Q: The target is the chemotaxis protein CheX from Gammaproteobacteria: MNIGPNEIGEIVASVWATMLGGELFALPGSIELEGELISGEIHMRGEDGFEGLVRIVASLPVAQAAARVMFTTDTPDDRDATDTIAELINMIGGNIKSLIAEDARLDLPKVMHGQPDTSADAAAIARADADFIAADHPFRVTLLRMR

The starting antibody Fv is: VH: EVKLEESGGGLVQPGGSMKLSCAASGFNLKGYWLDWVRQSPEKGLEWVAEIATKLFNYAIHYAESVKGRFTVSRDDSKSSVYLQMNSLRAEDTGIYYCSGNTDGYWGQGTLVTVSA VL: QVVLTQSPGIMSASPGEKVTITCSASSSVRLMYWFQQKPGTSPKLWIYSTSNLVSGVPARFRGSGSGTSYSLTISRMEAEDAATYYCQQTSGGIITFGGGTKLEIK

Computed backbone of the complex, before any changes:
């Protein structure tokens, strides 16, 4: 099963509605992600050498707004923001896994404060990006198939 | 290969001081926070301290049992995090690990023994 | 600060038995993490976000729970599962561990 930007959009909207509420706007084109960013990645590994990667790159205000809801706090700290990105990428990754590689296993989510390391992205055999606005700030979800 | 390597442990008398180091390799420490966790037979695993990244102004959290006595710091240019321990007590004895909690990496630990 | 109480502190199980280790929190926590530790080694993250197995963890392991009550279950004990298991939570920016459960093979 192949997943493109529309399927990613539906998954992210479902996760947002279930966990966070509030408005989420899918964007028709690419956005520039600048300023203070926080990133999450989760790898999927399956039999026969299947390997996939799901990544979120979010403006920090998106992570903070989500953390306010997820942890019921007006003043999310660094741990709250970090844990929020980890949870989002875990849930998004889990839903993507269910559609394309049910038998695959998810690795531990990885969160980085800042830009992700994208040096290996050029080796991917397939890629889909979906861009969004939440809390008036942008974020991107990327699916990479590595094998 | 991602590695975390603790050093600086040893024997110290009560009331003494010691500084531990955690060297990170195989990843860019700048984007990651690190935790210090210690382990003893009496108390098992006990979280000690965390230091965040520049994104969060290097925010620091301490366990109540060590506040005022321990200081955590980081030097991203040296890929290292430090734990300065002062006014050491017998109950601070244990193996001290550094850990990058989100991906489950722990160092091998360095033993601190506080004994007369 | 959230106190985690693990039960039992120590137990033995024969090969093939079902094992359940519990972790009770003094106040509600959102997620629970589990670590496995064998003698002479560092703890290894075993289960994250309550129910997700780390890659390479056998499918006989299961994590479950919510609120103040969490558990780690092994559907059929194997000799390699003998270890000490710790639960962990991170609510409020403070990390706490349970006291550990030492699981032995009969």
């Amino acid at each position: 099963m192949n997943i493109g930007p529309n399927e990613i959009g539906e998954i992210v909207a479902s996760v947002w509605a279930t966990m966070l509420g509030g408005e989420l706007f899918a964007l028709p084109g690419s956005i520039e992600l600048e300023g203070e960013l926080i990133s999450g990645e989760i790898h999927m590994r399956g039999e026969d050498g299947f390997e996939g990667l799901v990544r979120i790159v979010a403006s920090l205000p998106v992570a903070q707004a989500a953390a306010r809801v997820m942890f019921t706090t007006d003043t999310p700290d660094d741990r709250d923001a970090t844990d929020t990105i980890a949870e989002l990428i875990n849930m998004i990754g889990g839903n993507i896994k269910s559609l394309i590689a049910e038998d695959a296993r998810l690795d531990l989510p990885k969160v980085m404060h800042g830009q992700p390391d994208t040096s290996a992205d050029a080796a991917a055999i397939a890629r889909a990006d979906a861009d969004f606005i939440a809390a008036d700030h942008p974020f991107r979800v990327t699916l990479l198939r590595m094998r | 290969e991602v590695k975390l390597e603790e050093s600086g442990g040893g024997l110290v008398q009560p009331g003494g001081s010691m500084k531990l180091s955690c060297a990170a390799s195989g990843f860019n420490l700048k984007g990651y926070w690190l935790d210090w966790v210690r382990q003893s037979p009496e108390k098992g695993l006990e979280w000690v301290a965390e230091i965040a990244t520049k994104l969060f102004n290097y925010a620091i959290h301490y366990a109540e049992s060590v506040k005022g006595r321990f200081t955590v710091s980081r030097d991203d240019s040296k890929s290292s995090v430090y734990l300065q321990m002062n006014s050491l007590r017998a109950e601070d004895t244990g193996i001290y690990y550094c850990s990058g909690n989100t991906d489950g990496y722990w160092g091998q630990g360095t033993l601190v023994t506080v004994s007369a | 600060q959230v106190v985690l109480t693990q039960s039992p502190g120590i137990m033995s199980a024969s090969p093939g038995e079902k094992v359940t280790i519990t972790c009770s929190a003094s106040s509600s926590v959102r997620l629970m993490y589990w670590f496995q530790q064998k003698p002479g080694t560092s703890p290894k993250l075993w289960i994250y976000s309550t129910s997700n197995l780390v890659s390479g963890v056998p499918a006989r392991f299961r994590g479950s729970g919510s609120g103040t009550s969490y558990s780690l279950t092994i559907s059929r004990m194997e000799a390699e599962d003998a270890a000490t298991y710790y639960c962990q939570q991170t609510s409020g920016g403070i990390i706490t561990f349970g006291g550990g459960t030492k699981l032995e093979i009969k």

A: Every structure and binding outcome discussed here is a computational prediction, not a measurement.

Q: With each chain numbered sequentially, H: and L: marking the heavy and light chains, and target residues unprefixed, what does L:Y48H do?

A: It is predicted to be severely damaging. The tyrosine lies against L108 and P109 and hydrogen-bonds to N90 and the backbone of D107. The mutant has no reliable pose, perhaps because histidine is too short to make the same bonds.

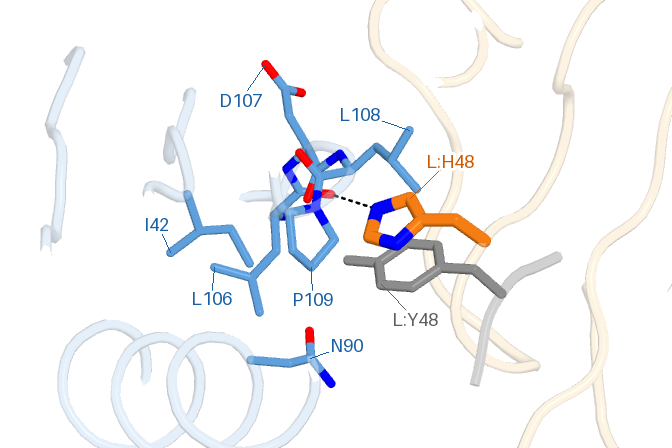
L:Y48H is shown near N90, D107, L108 and P109, with the old side chain gray, the new one orange and target residues blue. In every panel, a dashed line is a polar contact in that particular model; the text counts only contacts that most of the models share.

Q: What about H:W33L with H:A52G?

A: The pair is predicted to be advantageous and becomes the baseline. Tryptophan touches T82, V111 and H113; leucine keeps T82 and H113 and trades V111 for D78 and R79. At H:52, alanine rests on D78, which glycine only grazes. Smaller residues may fit better against this helix, though neither change can be credited alone.

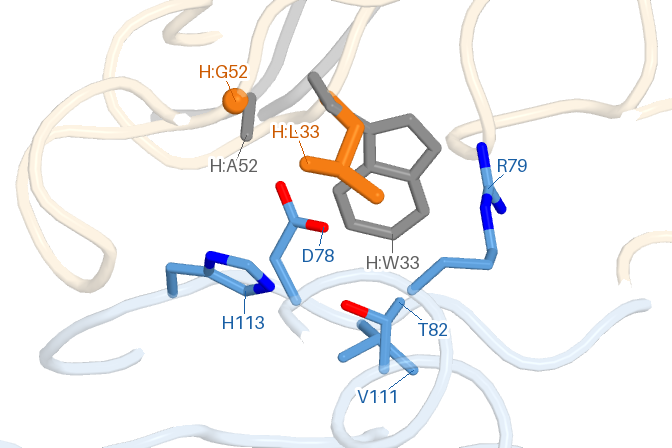
H:W33L and H:A52G appear with D78, R79, T82, V111 and H113.

Q: How does H:L55V fare?

A: It is predicted to be very damaging. Valine touches E36, L60 and H113 just as leucine does, so its own contacts do not explain the result. Elsewhere, H:L33 leaves H113 and L:S55 loses its hydrogen bond to D107, although H:T53 gains a backbone bond to D78 and H:E50 no longer crowds that acid. The shorter side chain may shift the overall fit.

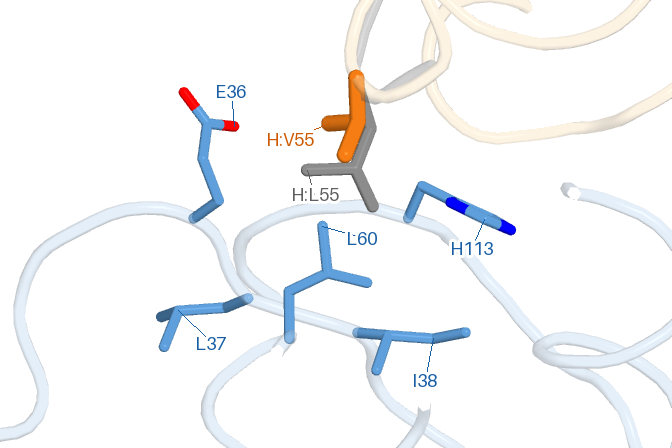
H:L55V is shown among E36, I38, L60 and H113.

Q: And L:Y48R together with L:G93S?

A: This mutant is predicted to be damaging. Arginine stays against L108 and P109 but lacks tyrosine's hydrogen bond to N90. Serine bonds to D77, which glycine only brushes, and L:V54 picks up L108. Losing the tyrosine plausibly outweighs those gains, but the two changes are not separated.

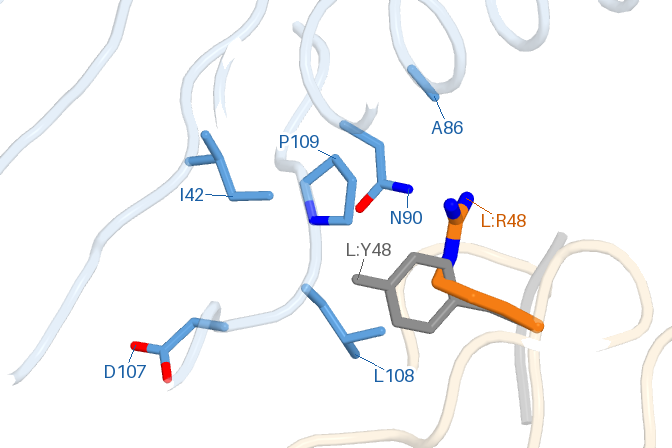
L:Y48R is drawn with N90, D107, L108 and P109.

Q: What happens with L:R30M?

A: It is predicted to be tolerated, with no clear gain, so the baseline keeps arginine. Methionine retains F71, adds M70 and gives up a salt bridge to D80. The added nonpolar contact may offset the lost charge pair.

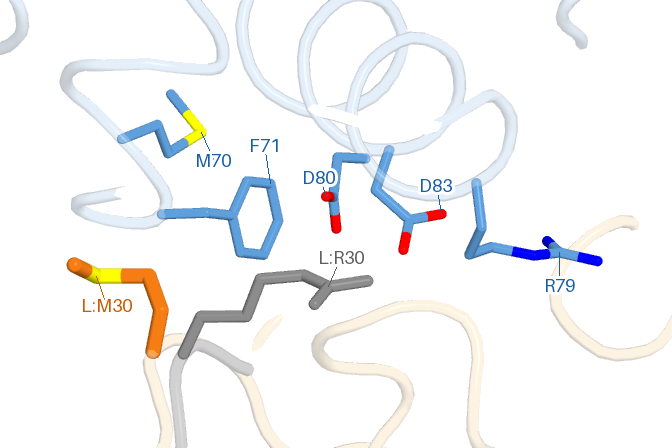
L:R30M appears beside M70, F71 and D80.

Q: What does H:L33A do?

A: This change is predicted to be severely damaging. Leucine spans D78, R79, T82 and H113, whereas the alanine mutant cannot be placed with confidence. Leucine can stand in for tryptophan alongside H:A52G, but a lone methyl group probably leaves too much space unfilled.

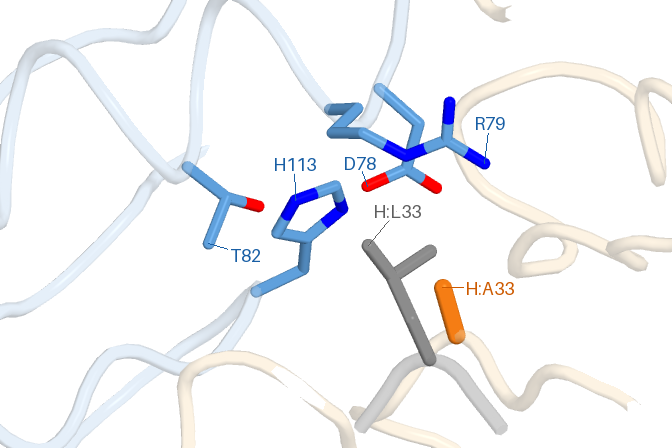
H:L33A is shown with D78, R79, T82 and H113.

Q: How about H:G31E?

A: Glutamate is predicted to be tolerated, without an advantage, and is not kept. It adds a contact with M112 and preserves glycine's hydrogen bond to H113. That bond joins two backbones, which may be why the side chain matters little.

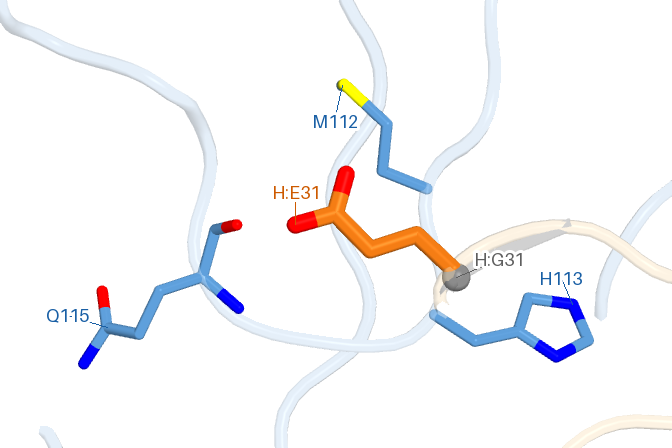
H:G31E is drawn near M112, H113 and Q115.

Q: And L:Y48R combined with L:S55T?

A: Together they are predicted to be highly damaging. Arginine keeps L108 and P109 and forms a salt bridge with E87, but again loses N90. Serine touches and hydrogen-bonds to D107; threonine bonds to the backbones of L106 and D107, while L:V54 gains L108. Every mutant lacking L:Y48 so far does worse, suggesting that its ring and hydroxyl matter, though threonine may share the blame here.

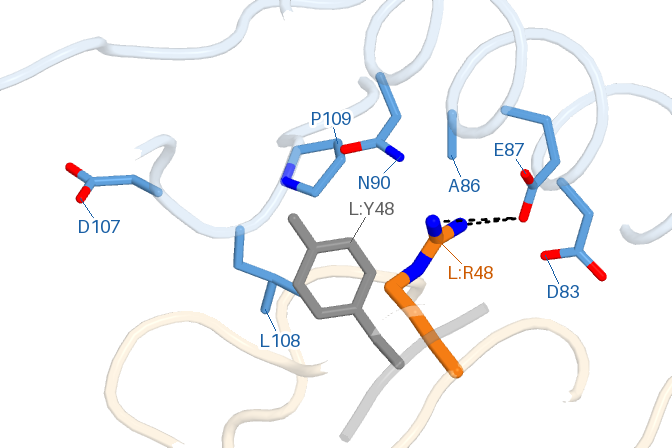
L:Y48R appears with E87, N90, L108 and P109.

Q: What comes of L:R30K?

A: It is predicted to be roughly neutral, and the baseline stays. Lysine keeps F71, touches M70 and hydrogen-bonds to T72, without arginine's salt bridge to D80. As with methionine, a long side chain reaching F71 seems sufficient.

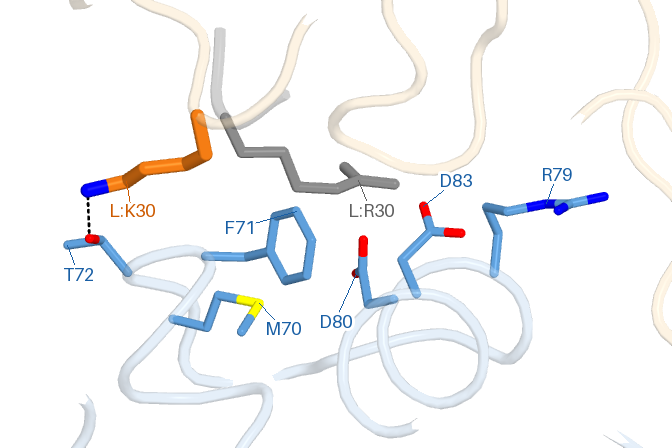
L:R30K is shown beside M70, F71, T72 and D80.

Q: What about H:Y32F with H:F56R?

A: The combination is predicted to be severely damaging. In the baseline, H:Y32 leans on M112, and H:F56 nestles among L60, D77, D78, A81 and H113. No dependable pose emerges for the mutant. Despite the nearby acids, arginine may be a poor substitute for a ring against L60 and A81, but the missing hydroxyl at H:32 could also contribute.

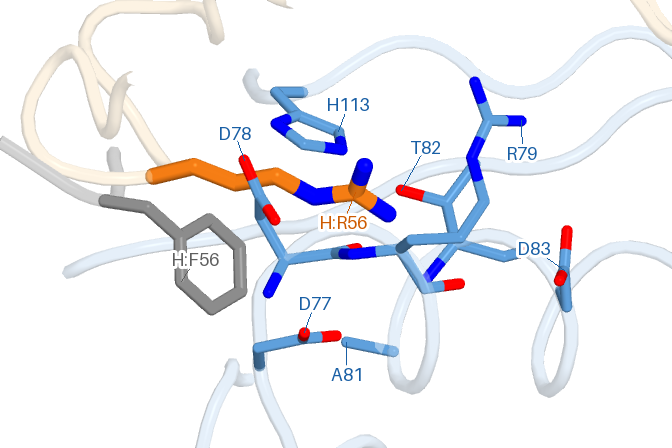
H:F56R is laid onto the earlier design's pose near D77, D78, A81 and H113.

Q: How do H:L33Y and H:T53Y fare together?

A: They are predicted to be very damaging. Leucine contacts D78, R79, T82 and H113, while threonine touches and hydrogen-bonds to H113. The mutant's placement is uncertain. Two added rings may crowd H113, although the starting tryptophan shows that H:33 can hold a large residue in another setting.

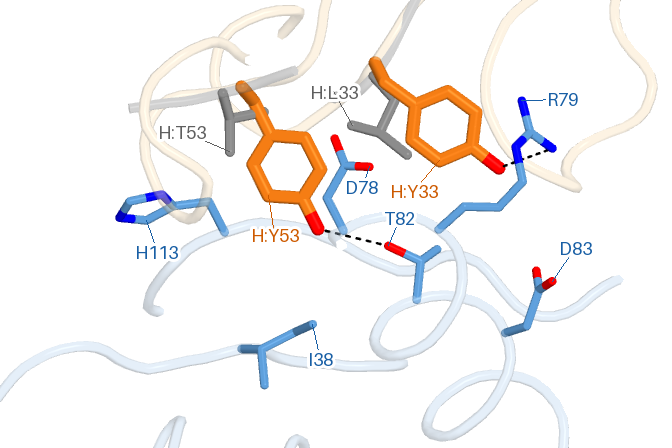
H:L33Y and H:T53Y are drawn with D78, R79, T82 and H113.

Q: What does H:D103Q do?

A: It is predicted to be strongly advantageous and joins the baseline. Aspartate only skims L108, whereas glutamine hydrogen-bonds to the backbone of V111. Its longer reach and an amide able to donate a hydrogen bond probably suit this strand. Elsewhere, L:R30 now touches M70 and bonds to its backbone.

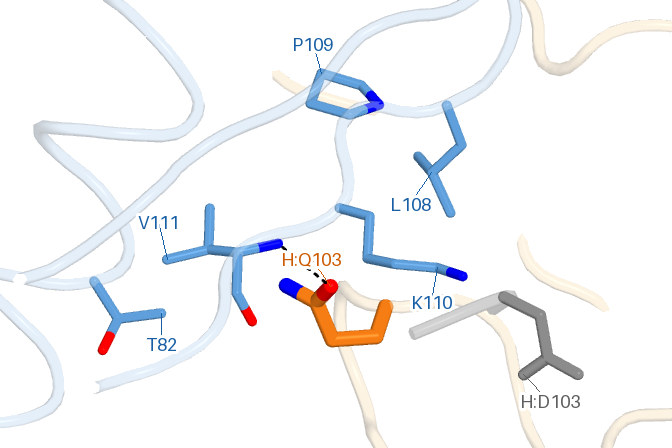
H:D103Q is shown near L108, K110 and V111, with the old binder laid onto the new pose.

Q: And H:E50D?

A: The shorter acid is predicted to be tolerated, making little difference, and is not adopted. It keeps the salt bridge to R79 and avoids glutamate's close approach to the like-charged D78. However, H:H61 loses its hydrogen bond to D78, so the effects may cancel.

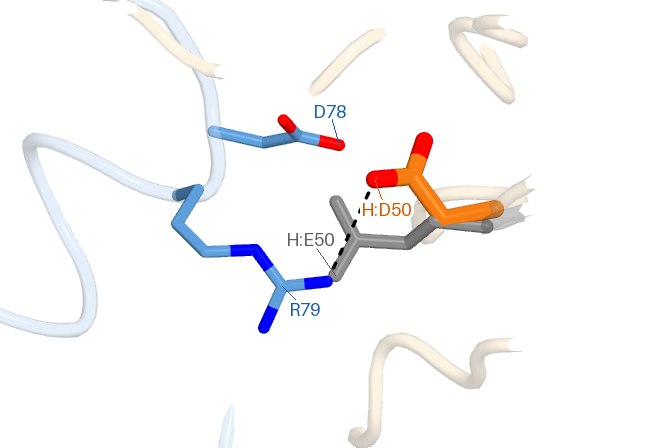
H:E50D appears beside D78 and R79.

Q: What happens with H:G31E plus H:F56V?

A: This mutant is predicted to be damaging. Glutamate preserves the backbone bond to H113 and touches both M112 and H113. Valine retains only D78, losing phenylalanine's contacts with L60, D77, A81 and H113, and H:H61 loses its bond to D78. Since H:G31E alone is tolerated on the earlier baseline, removing the ring is the likelier cause.

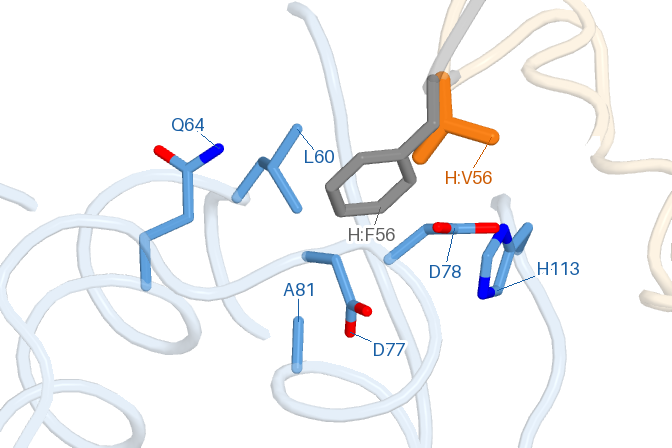
H:F56V is drawn with L60, D77, D78, A81 and H113.

Q: Which design is best overall?

A: The one carrying H:W33L, H:A52G and H:D103Q, predicted to be far better than the start: VH: EVKLEESGGGLVQPGGSMKLSCAASGFNLKGYLLDWVRQSPEKGLEWVAEIGTKLFNYAIHYAESVKGRFTVSRDDSKSSVYLQMNSLRAEDTGIYYCSGNTQGYWGQGTLVTVSA VL: QVVLTQSPGIMSASPGEKVTITCSASSSVRLMYWFQQKPGTSPKLWIYSTSNLVSGVPARFRGSGSGTSYSLTISRMEAEDAATYYCQQTSGGIITFGGGTKLEIK

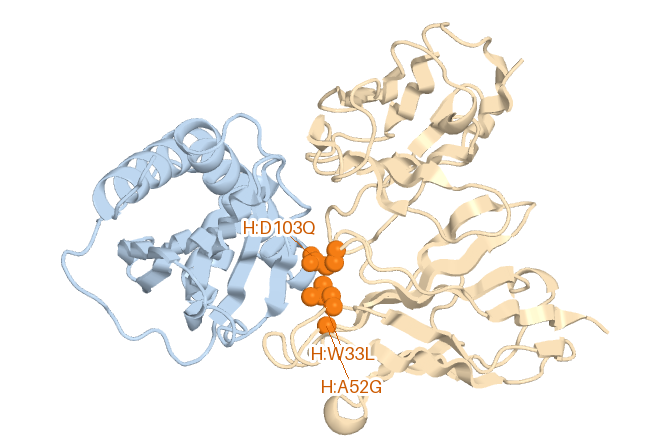
The whole final complex shows the target in pale blue, the binder in pale orange and side chains that differ from the start as orange spheres.

Q: What does CheX want from a binder?

A: The predictions favor close nonpolar packing around L60, H113 and the helix bearing D78 and R79. That means leucine at H:33 paired with glycine at H:52, leucine at H:55, and probably an aromatic ring at H:56. They also favor well-placed hydrogen bonds: glutamine at H:103 to the V111 backbone, tyrosine at L:48 to N90, and H:T53 and the H:31 backbone to H113.

There is latitude at H:31 for glycine or glutamate, at H:50 for either acid facing R79, and at L:30 for arginine, lysine or methionine against F71. The predictions argue against replacing L:Y48 or H:F56, shrinking H:L33 or H:L55, and putting tyrosines at both H:33 and H:53.